# Shaping a minibinder against an AraC-family regulator

The target is an AraC-family transcriptional regulator from Clostridiaceae, possibly a single domain of the full protein.

Target sequence: MLKTARKMNQAINQERDMTTRQVIQQAKQYIMDNYQNPDLSVEMICRHLHMSPAYFSTMFKKETGQAYIAYLTEIRLNKAVELLNKTDDKTYVIASKVGYQEQNYFSYVFKKKFGVSPTKFRGAR

Starting binder, a helical design of 79 residues: SDYDVMPKIEKLVEPFANKFGVDALKAPEEMFRALQHSEDKRAGVMAVVRRFLARAPPSARAEAEELERRVDEVLRAAQ

Predicted starting complex, target first:
Amino acid sequence: MLKTARKMNQAINQERDMTTRQVIQQAKQYIMDNYQNPDLSVEMICRHLHMSPAYFSTMFKKETGQAYIAYLTEIRLNKAVELLNKTDDKTYVIASKVGYQEQNYFSYVFKKKFGVSPTKFRGAR
Amino acid sequence: SDYDVMPKIEKLVEPFANKFGVDALKAPEEMFRALQHSEDKRAGVMAVVRRFLARAPPSARAEAEELERRVDEVLRAAQ
């Protein structure tokens, strides 16, 4: 009796973990497809996934190890590095292309992650 | 400077946003814009913070009030 109940609980937990992992992969894909949108919101993500914002926030951090805003920032800044390396686009153009409305905020976030401004980053390569 | 204030505010806002599932994707950029452009920087940032907190569930009310107070303290200390 107890051993059968324990096996059933294990199977339920494994299925739940697989479904959770699949939903989080869908969230990552949605963020990847929409990171350029400066109006991207957790409401948009949760509407797409049919989830509550509180459940999404907790589950995303649990499954990925980082908050969703940090994940979005990482995607945007990695794309910004690509653009800095591959193009001569000015900083404000790059900020817009990766989803930031304000050049100065983009520079702030970029410098926080890389220790140098976007202009200095490009000059150092 | 604005670069010194933002990390302190973000350190307060991010845990609240994560705990209560409050949308924080745009709030940091809006707060930074208020610091850069508002004639009254404290009032401008606090308007953004209050708008962000207005979306919090009722269960977060006490923590939202505390967050508002702490952000205001950071802003006043920076003047």

The site on the target combines helical residues, including S57, K61, Y68, I69, Y105 and Y108, with loop stretches around D39 and Q101. All structures and outcomes here come from computation, and no affinity has been measured. Each candidate is made from, and compared with, the current lead, initially the starting binder.

## 1. Position 36

Problem: Q36, in the binder's second helix, hydrogen-bonds to target N104. What happens with Q to K at position 36?

Solution: The edit is predicted to be tolerated, and the lead stays. Lysine only grazes target N104, so that hydrogen bond seems dispensable.

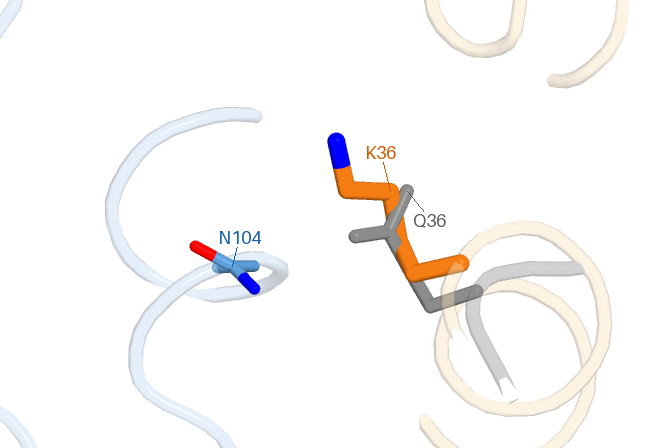
Q to K at position 36 near target N104, with the old side chain gray, the new one orange and target residues blue. Throughout, dashed lines are the polar contacts of just the one model drawn; the text goes by what most predictions agree on, which may be fewer bonds.

## 2. Position 18

Problem: N18, in the binder's first helix, lightly brushes target S57, T58, K61, A67 and Y68. How does N to D at position 18 fare?

Solution: The predicted effect is neutral, so the edit is dropped. Aspartate forms a salt bridge with target K61, while binder L25 and K26 add contact with target V42 and D39, respectively. The new charge pair may barely repay the cost of shedding water.

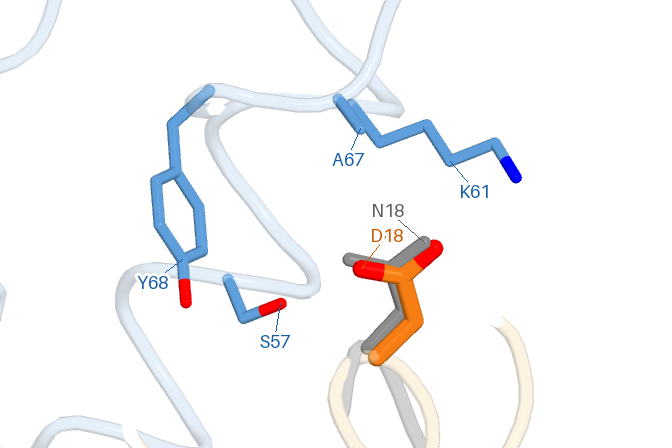
N to D at position 18, with target S57, K61, A67 and Y68.

## 3. Position 32

Problem: Binder F32, in the second helix, rests against target N104, Y105 and Y108. What follows from F to K at position 32?

Solution: This is predicted to be severely damaging, and the lead is unchanged. The candidate cannot be placed reliably on the target. A flexible, charged lysine probably cannot replace a flat, nonpolar ring beside the target's tyrosines.

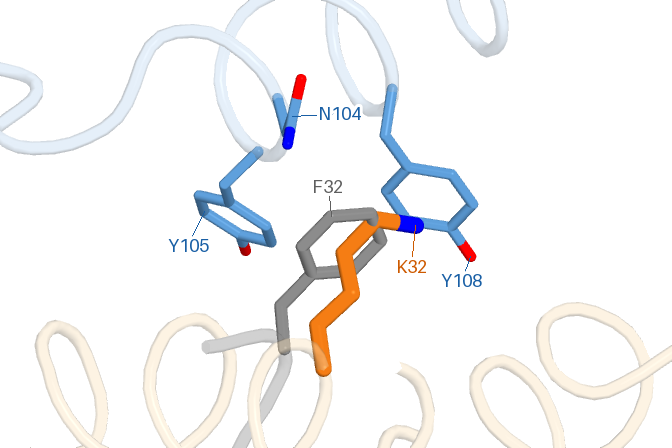
F to K at position 32, with target N104, Y105 and Y108.

## 4. Positions 23 and 25

Problem: Binder loop residue D23 touches target S41 and V42 and hydrogen-bonds to the V42 backbone. Binder L25, in the second helix, contacts target L40, S41, Y68, I69 and L72. What do D to R at position 23 and L to I at position 25 do together?

Solution: The predicted effect is strongly negative, and both are discarded. No trustworthy arrangement of the complex emerges. Arginine may be unable to accept the backbone hydrogen bond, or isoleucine's branching may fit poorly, but neither edit is tested alone.

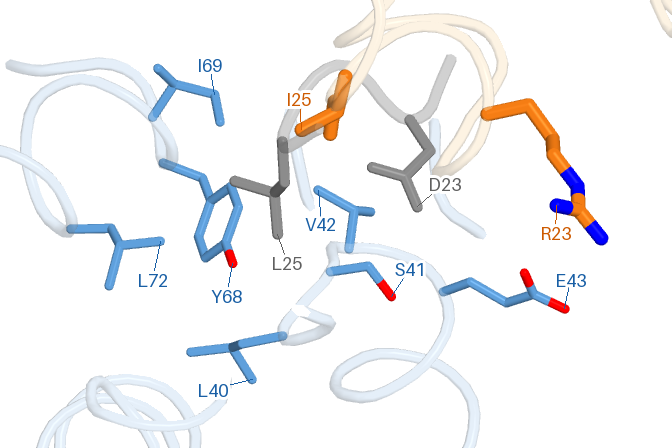
D to R at position 23 and L to I at position 25, with target L40, S41, V42, Y68, I69 and L72.

## 5. Position 7

Problem: Binder P7 sits in the first helix, against target Y108. What comes of P to A at position 7?

Solution: The edit is predicted to be advantageous, making this candidate the current lead. A7 bonds to target Y108 through a backbone hydrogen bond, and binder K26 adds contact with target D39. Proline interrupts a helix's hydrogen bonding, so alanine plausibly lets this stretch settle better against the tyrosine.

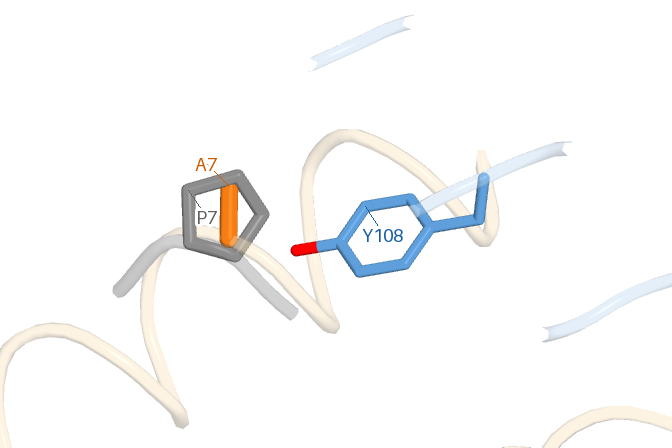
P to A at position 7, with target Y108.

## 6. Positions 18 and 25

Problem: Binder N18 now makes a backbone hydrogen bond to target S57, and binder L25 lies against target L40, S41, Y68, I69 and L72. How do N to Q at position 18 and L to M at position 25 perform?

Solution: The predicted effect is positive, and both edits enter the lead. Q18 keeps the backbone bond, adds hydrogen bonding to the side chain and backbone of target S57, and leans on target K61. M25 retains leucine's partners and reaches target I45. Longer reach may help, though the credit cannot be divided between the edits.

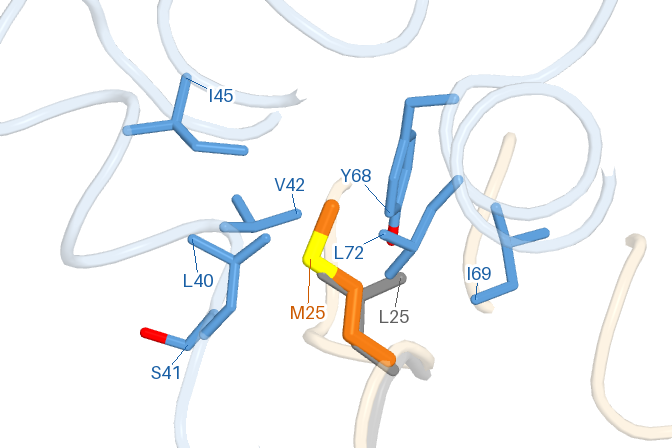
L to M at position 25, with target L40, S41, I45, Y68, I69 and L72.

## 7. Position 25

Problem: Binder M25 spans target L40, S41, I45, Y68, I69 and L72. What is the effect of M to S at position 25?

Solution: Serine is predicted to be tolerated, and the lead keeps methionine. S25 trades those contacts for a hydrogen bond to the backbone of target L40, while binder V22 loses its backbone bond to target Y68. Despite its many neighbours, methionine appears replaceable.

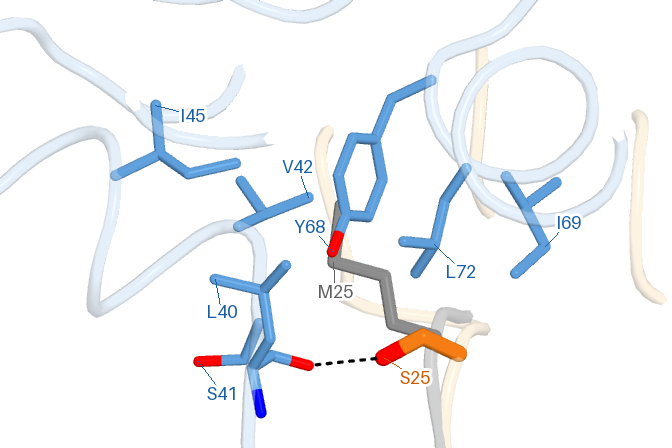
M to S at position 25, with target L40, S41, I45, Y68, I69 and L72.

## 8. Position 18

Problem: Binder Q18 hydrogen-bonds to target S57 and touches target K61. Where does Q to E at position 18 leave the design?

Solution: With a negligible predicted effect, the lead stands. Glutamate keeps the backbone bond to target S57 and the contact with target K61, exchanging its other hydrogen bonding for a salt bridge to that lysine. Binder M25 also gains target V42. The gains and losses may simply cancel.

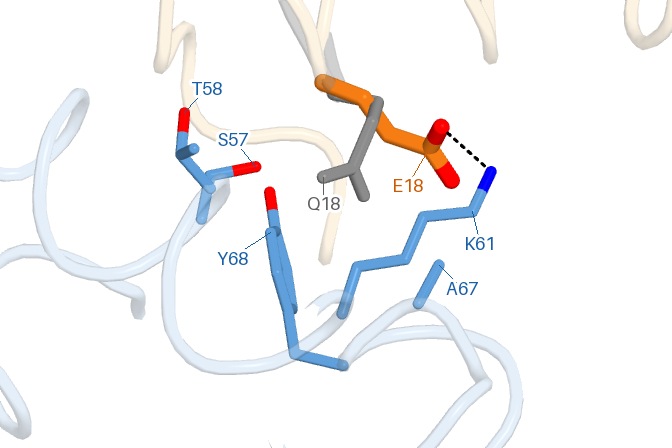
Q to E at position 18, with target S57, T58, K61, A67 and Y68.

## 9. Position 25

Problem: Binder M25 still occupies the patch around target L40, I45, Y68, I69 and L72. What happens with M to Y at position 25?

Solution: The predicted effect is again neutral, and the edit is set aside. Tyrosine lies against target D39 and S41 instead. Binder K26 gains a hydrogen bond to target Q101, while binder Q18 loses some bonding to target S57 and binder V22 its bond to target Y68. The interface seems able to adjust around the ring.

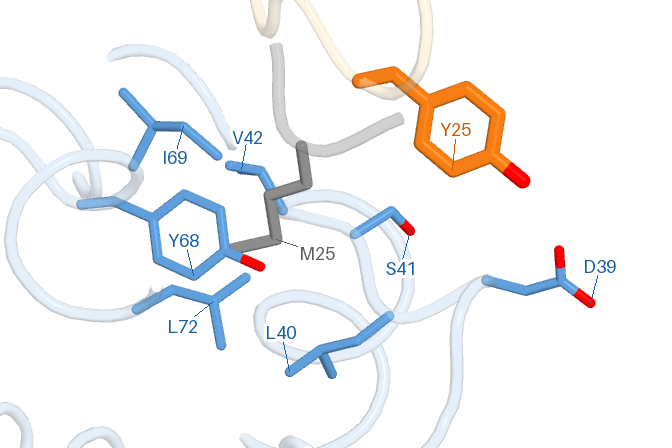
M to Y at position 25, with target D39, L40, S41, Y68, I69 and L72.

## 10. Position 28

Problem: Binder P28, in the second helix, touches target Y105. How does P to F at position 28 turn out?

Solution: Phenylalanine is predicted to be advantageous and joins the lead. It contacts target I69 as well as Y105, although binder M25 leaves target L40 and S41, and binder V22 loses its bond to target Y68. The benefit could come from removing a helical proline as much as from adding a ring.

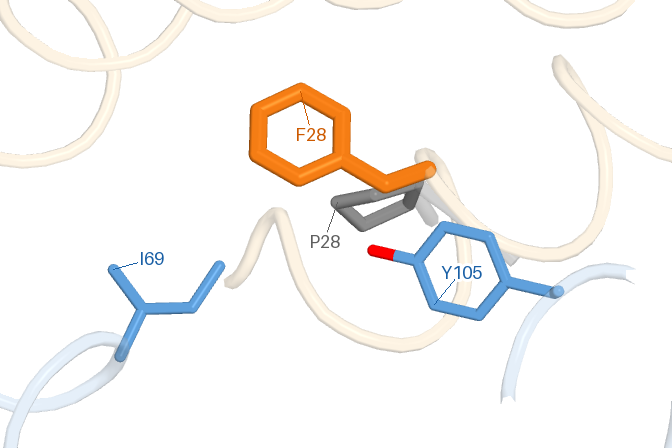
P to F at position 28, with target I69 and Y105.

## 11. Position 28

Problem: Binder F28 meets target I69 and Y105. What does F to S at position 28 do?

Solution: The edit is predicted to be tolerated, leaving F28 in the lead. Serine touches only target Y105. Since so small a residue does about as well, the earlier gain probably owes more to losing proline than to reaching target I69.

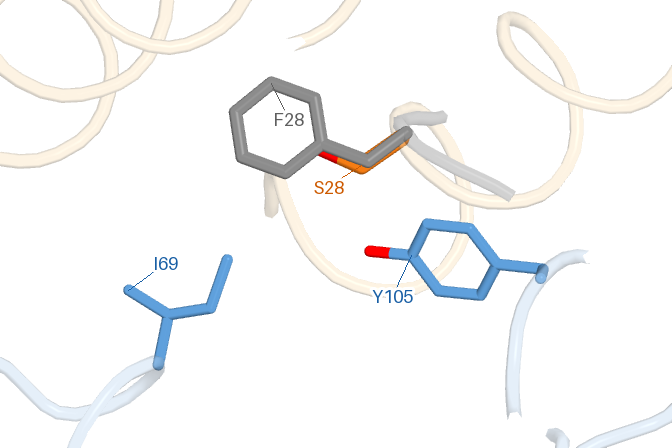
F to S at position 28, with target I69 and Y105.

## 12. Positions 3 and 29

Problem: Binder Y3, in the first helix, touches target Y108 and K111. Binder E29, in the second, hydrogen-bonds to the backbone of target Q101 and E102 and contacts both, plus target Y105. What follows from Y to D at position 3 and E to Q at position 29?

Solution: Together their predicted effect is neutral, and neither is kept. D3 retains only target Y108. Q29 preserves the backbone bonds and the contact with target Y105, likely because an amide can also accept hydrogen bonds.

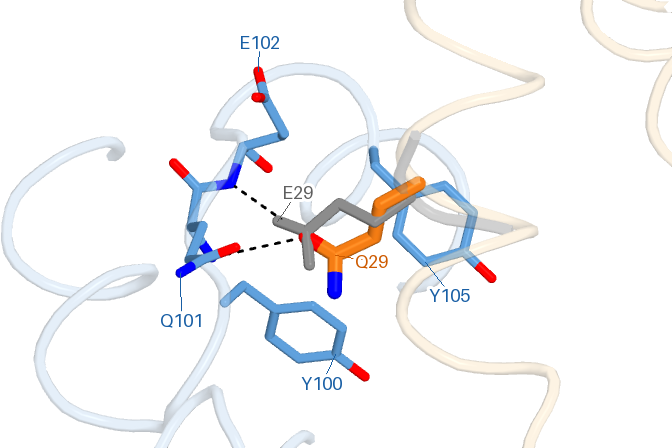
E to Q at position 29, with target Y100, Q101, E102 and Y105.

## 13. Position 37

Problem: Binder H37, in the second helix, only skims target N104. How does H to I at position 37 fare?

Solution: The predicted effect is negligible, and the lead remains. Isoleucine makes no lasting contact with the target, suggesting this position lies outside the working interface.

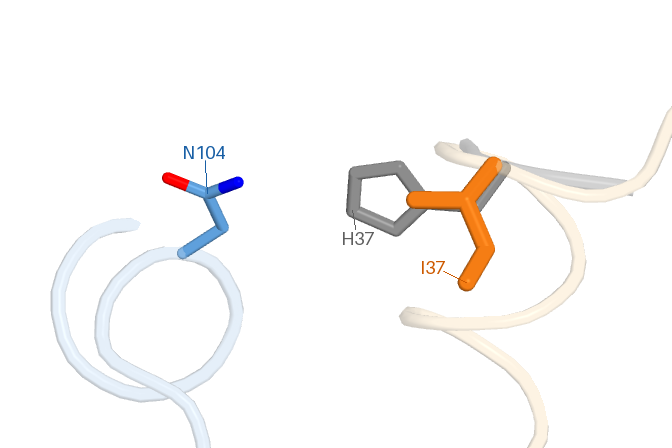
H to I at position 37, with target N104.

## 14. Position 29

Problem: Binder E29 bonds to the backbone of target Q101 and E102 and lies beside target Y105. What does E to Q at position 29 do alone?

Solution: It is predicted to be tolerated but is not adopted. Glutamine keeps the bond to target Q101 and the contact with target Y105, losing the bond to target E102. The negative charge appears unnecessary.

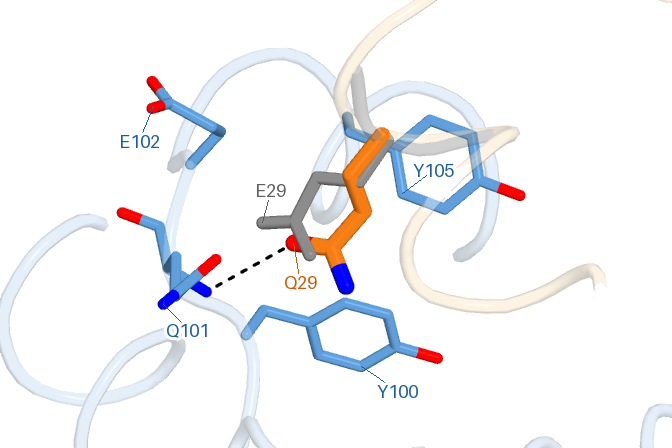
E to Q at position 29, with target Y100, Q101, E102 and Y105.

## 15. Positions 10 and 29

Problem: Binder E10, in the first helix, hydrogen-bonds to target Y105 and Y108 and forms a salt bridge with target K112. Binder E29 holds the backbone of target Q101 and E102. What comes of E to M at position 10 and E to Y at position 29?

Solution: The pair is predicted to be damaging, so the lead holds. M10 touches target Y108 and K112, and Y29 touches target Q101, E102 and Y105, but the polar bonds vanish. Binder K26 loses its salt bridge to target D39, and binder Y3 and F28 lose target K111 and Y105, respectively. Mere contact seems a poor substitute for those bonds, though either edit could be responsible.

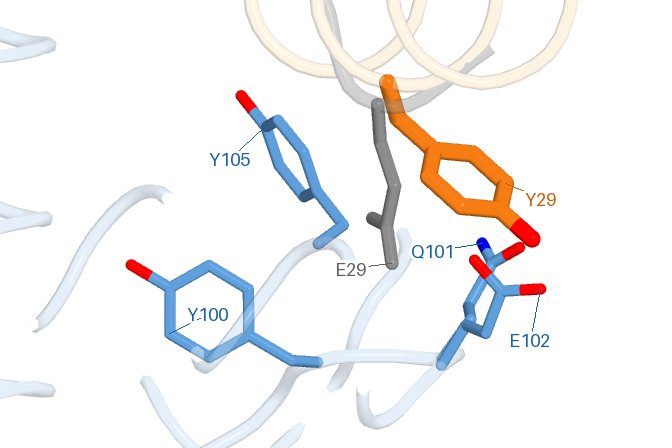
E to Y at position 29, with target Y100, Q101, E102 and Y105.

## 16. Positions 33 and 55

Problem: Binder R33, in the second helix, forms a salt bridge with target E102, while binder R55, in the third, grazes target E43. What happens with R to V at position 33 and R to K at position 55?

Solution: The predicted effect is neutral, and both arginines stay. V33 still touches target E102, K55 has no stable partner, and binder K26 gains a hydrogen bond to target Q101. The salt bridge may contribute little, or the new bond may offset its loss.

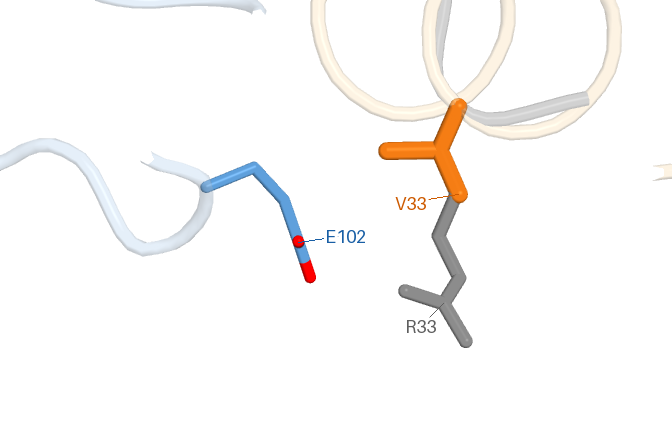
R to V at position 33, with target E102.

## 17. Position 25

Problem: Binder M25 now rests on target I69 and L72. How does M to Q at position 25 perform?

Solution: Glutamine is predicted to be tolerated, and the lead is unchanged. Q25 touches only target I69, and binder E29 sits less snugly against target Q101 and E102. Once more, this position seems not to require a nonpolar side chain.

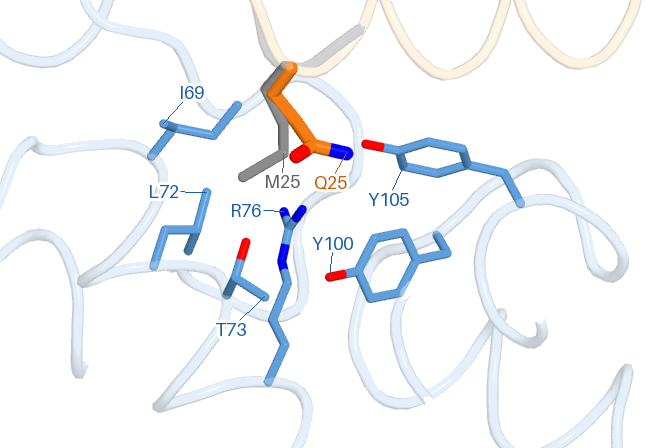
M to Q at position 25, with target I69, L72, T73, R76, Y100 and Y105.

## The resulting design

The best design is candidate 10, which carries A7, Q18, M25 and F28. It is predicted to be far better than the starting binder, with a confidently modelled interface.

Final sequence: SDYDVMAKIEKLVEPFAQKFGVDAMKAFEEMFRALQHSEDKRAGVMAVVRRFLARAPPSARAEAEELERRVDEVLRAAQ

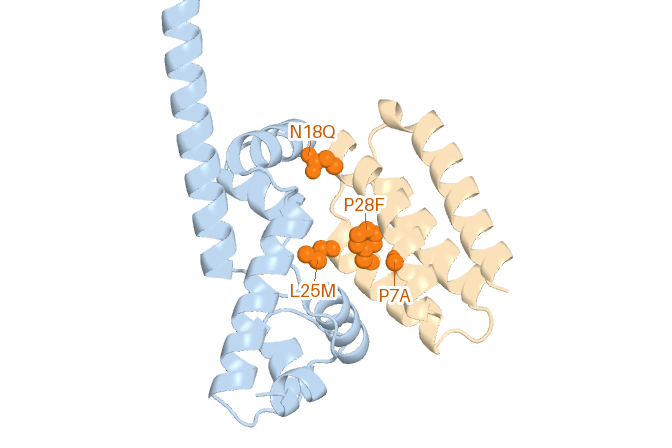
The final complex, with the target pale blue, the binder pale orange and side chains that differ from the start as orange spheres.

## What this target wants

The predictions favor a binder that covers target Y105 and Y108, with an aromatic residue at binder position 32, where lysine is severely damaging. They also favor replacing the binder's helical prolines, with alanine at position 7 and phenylalanine or even serine at 28.

Around this core, they favor polar partners: binder E10 for the target's tyrosines and K112, glutamate or glutamine at binder position 29 for the backbone around target Q101, and binder D23 for the backbone of target V42. The evidence for needing these comes from paired edits, so the combinations to avoid are M10 with Y29, and R23 with I25.

Binder Q18 and M25 are favored as a pair, yet position 18 also accepts glutamate, and position 25 accepts serine, tyrosine or glutamine. Binder positions 3, 33, 36, 37 and 55 tolerate the replacements tried, and an added salt bridge to target K61 brings no predicted gain.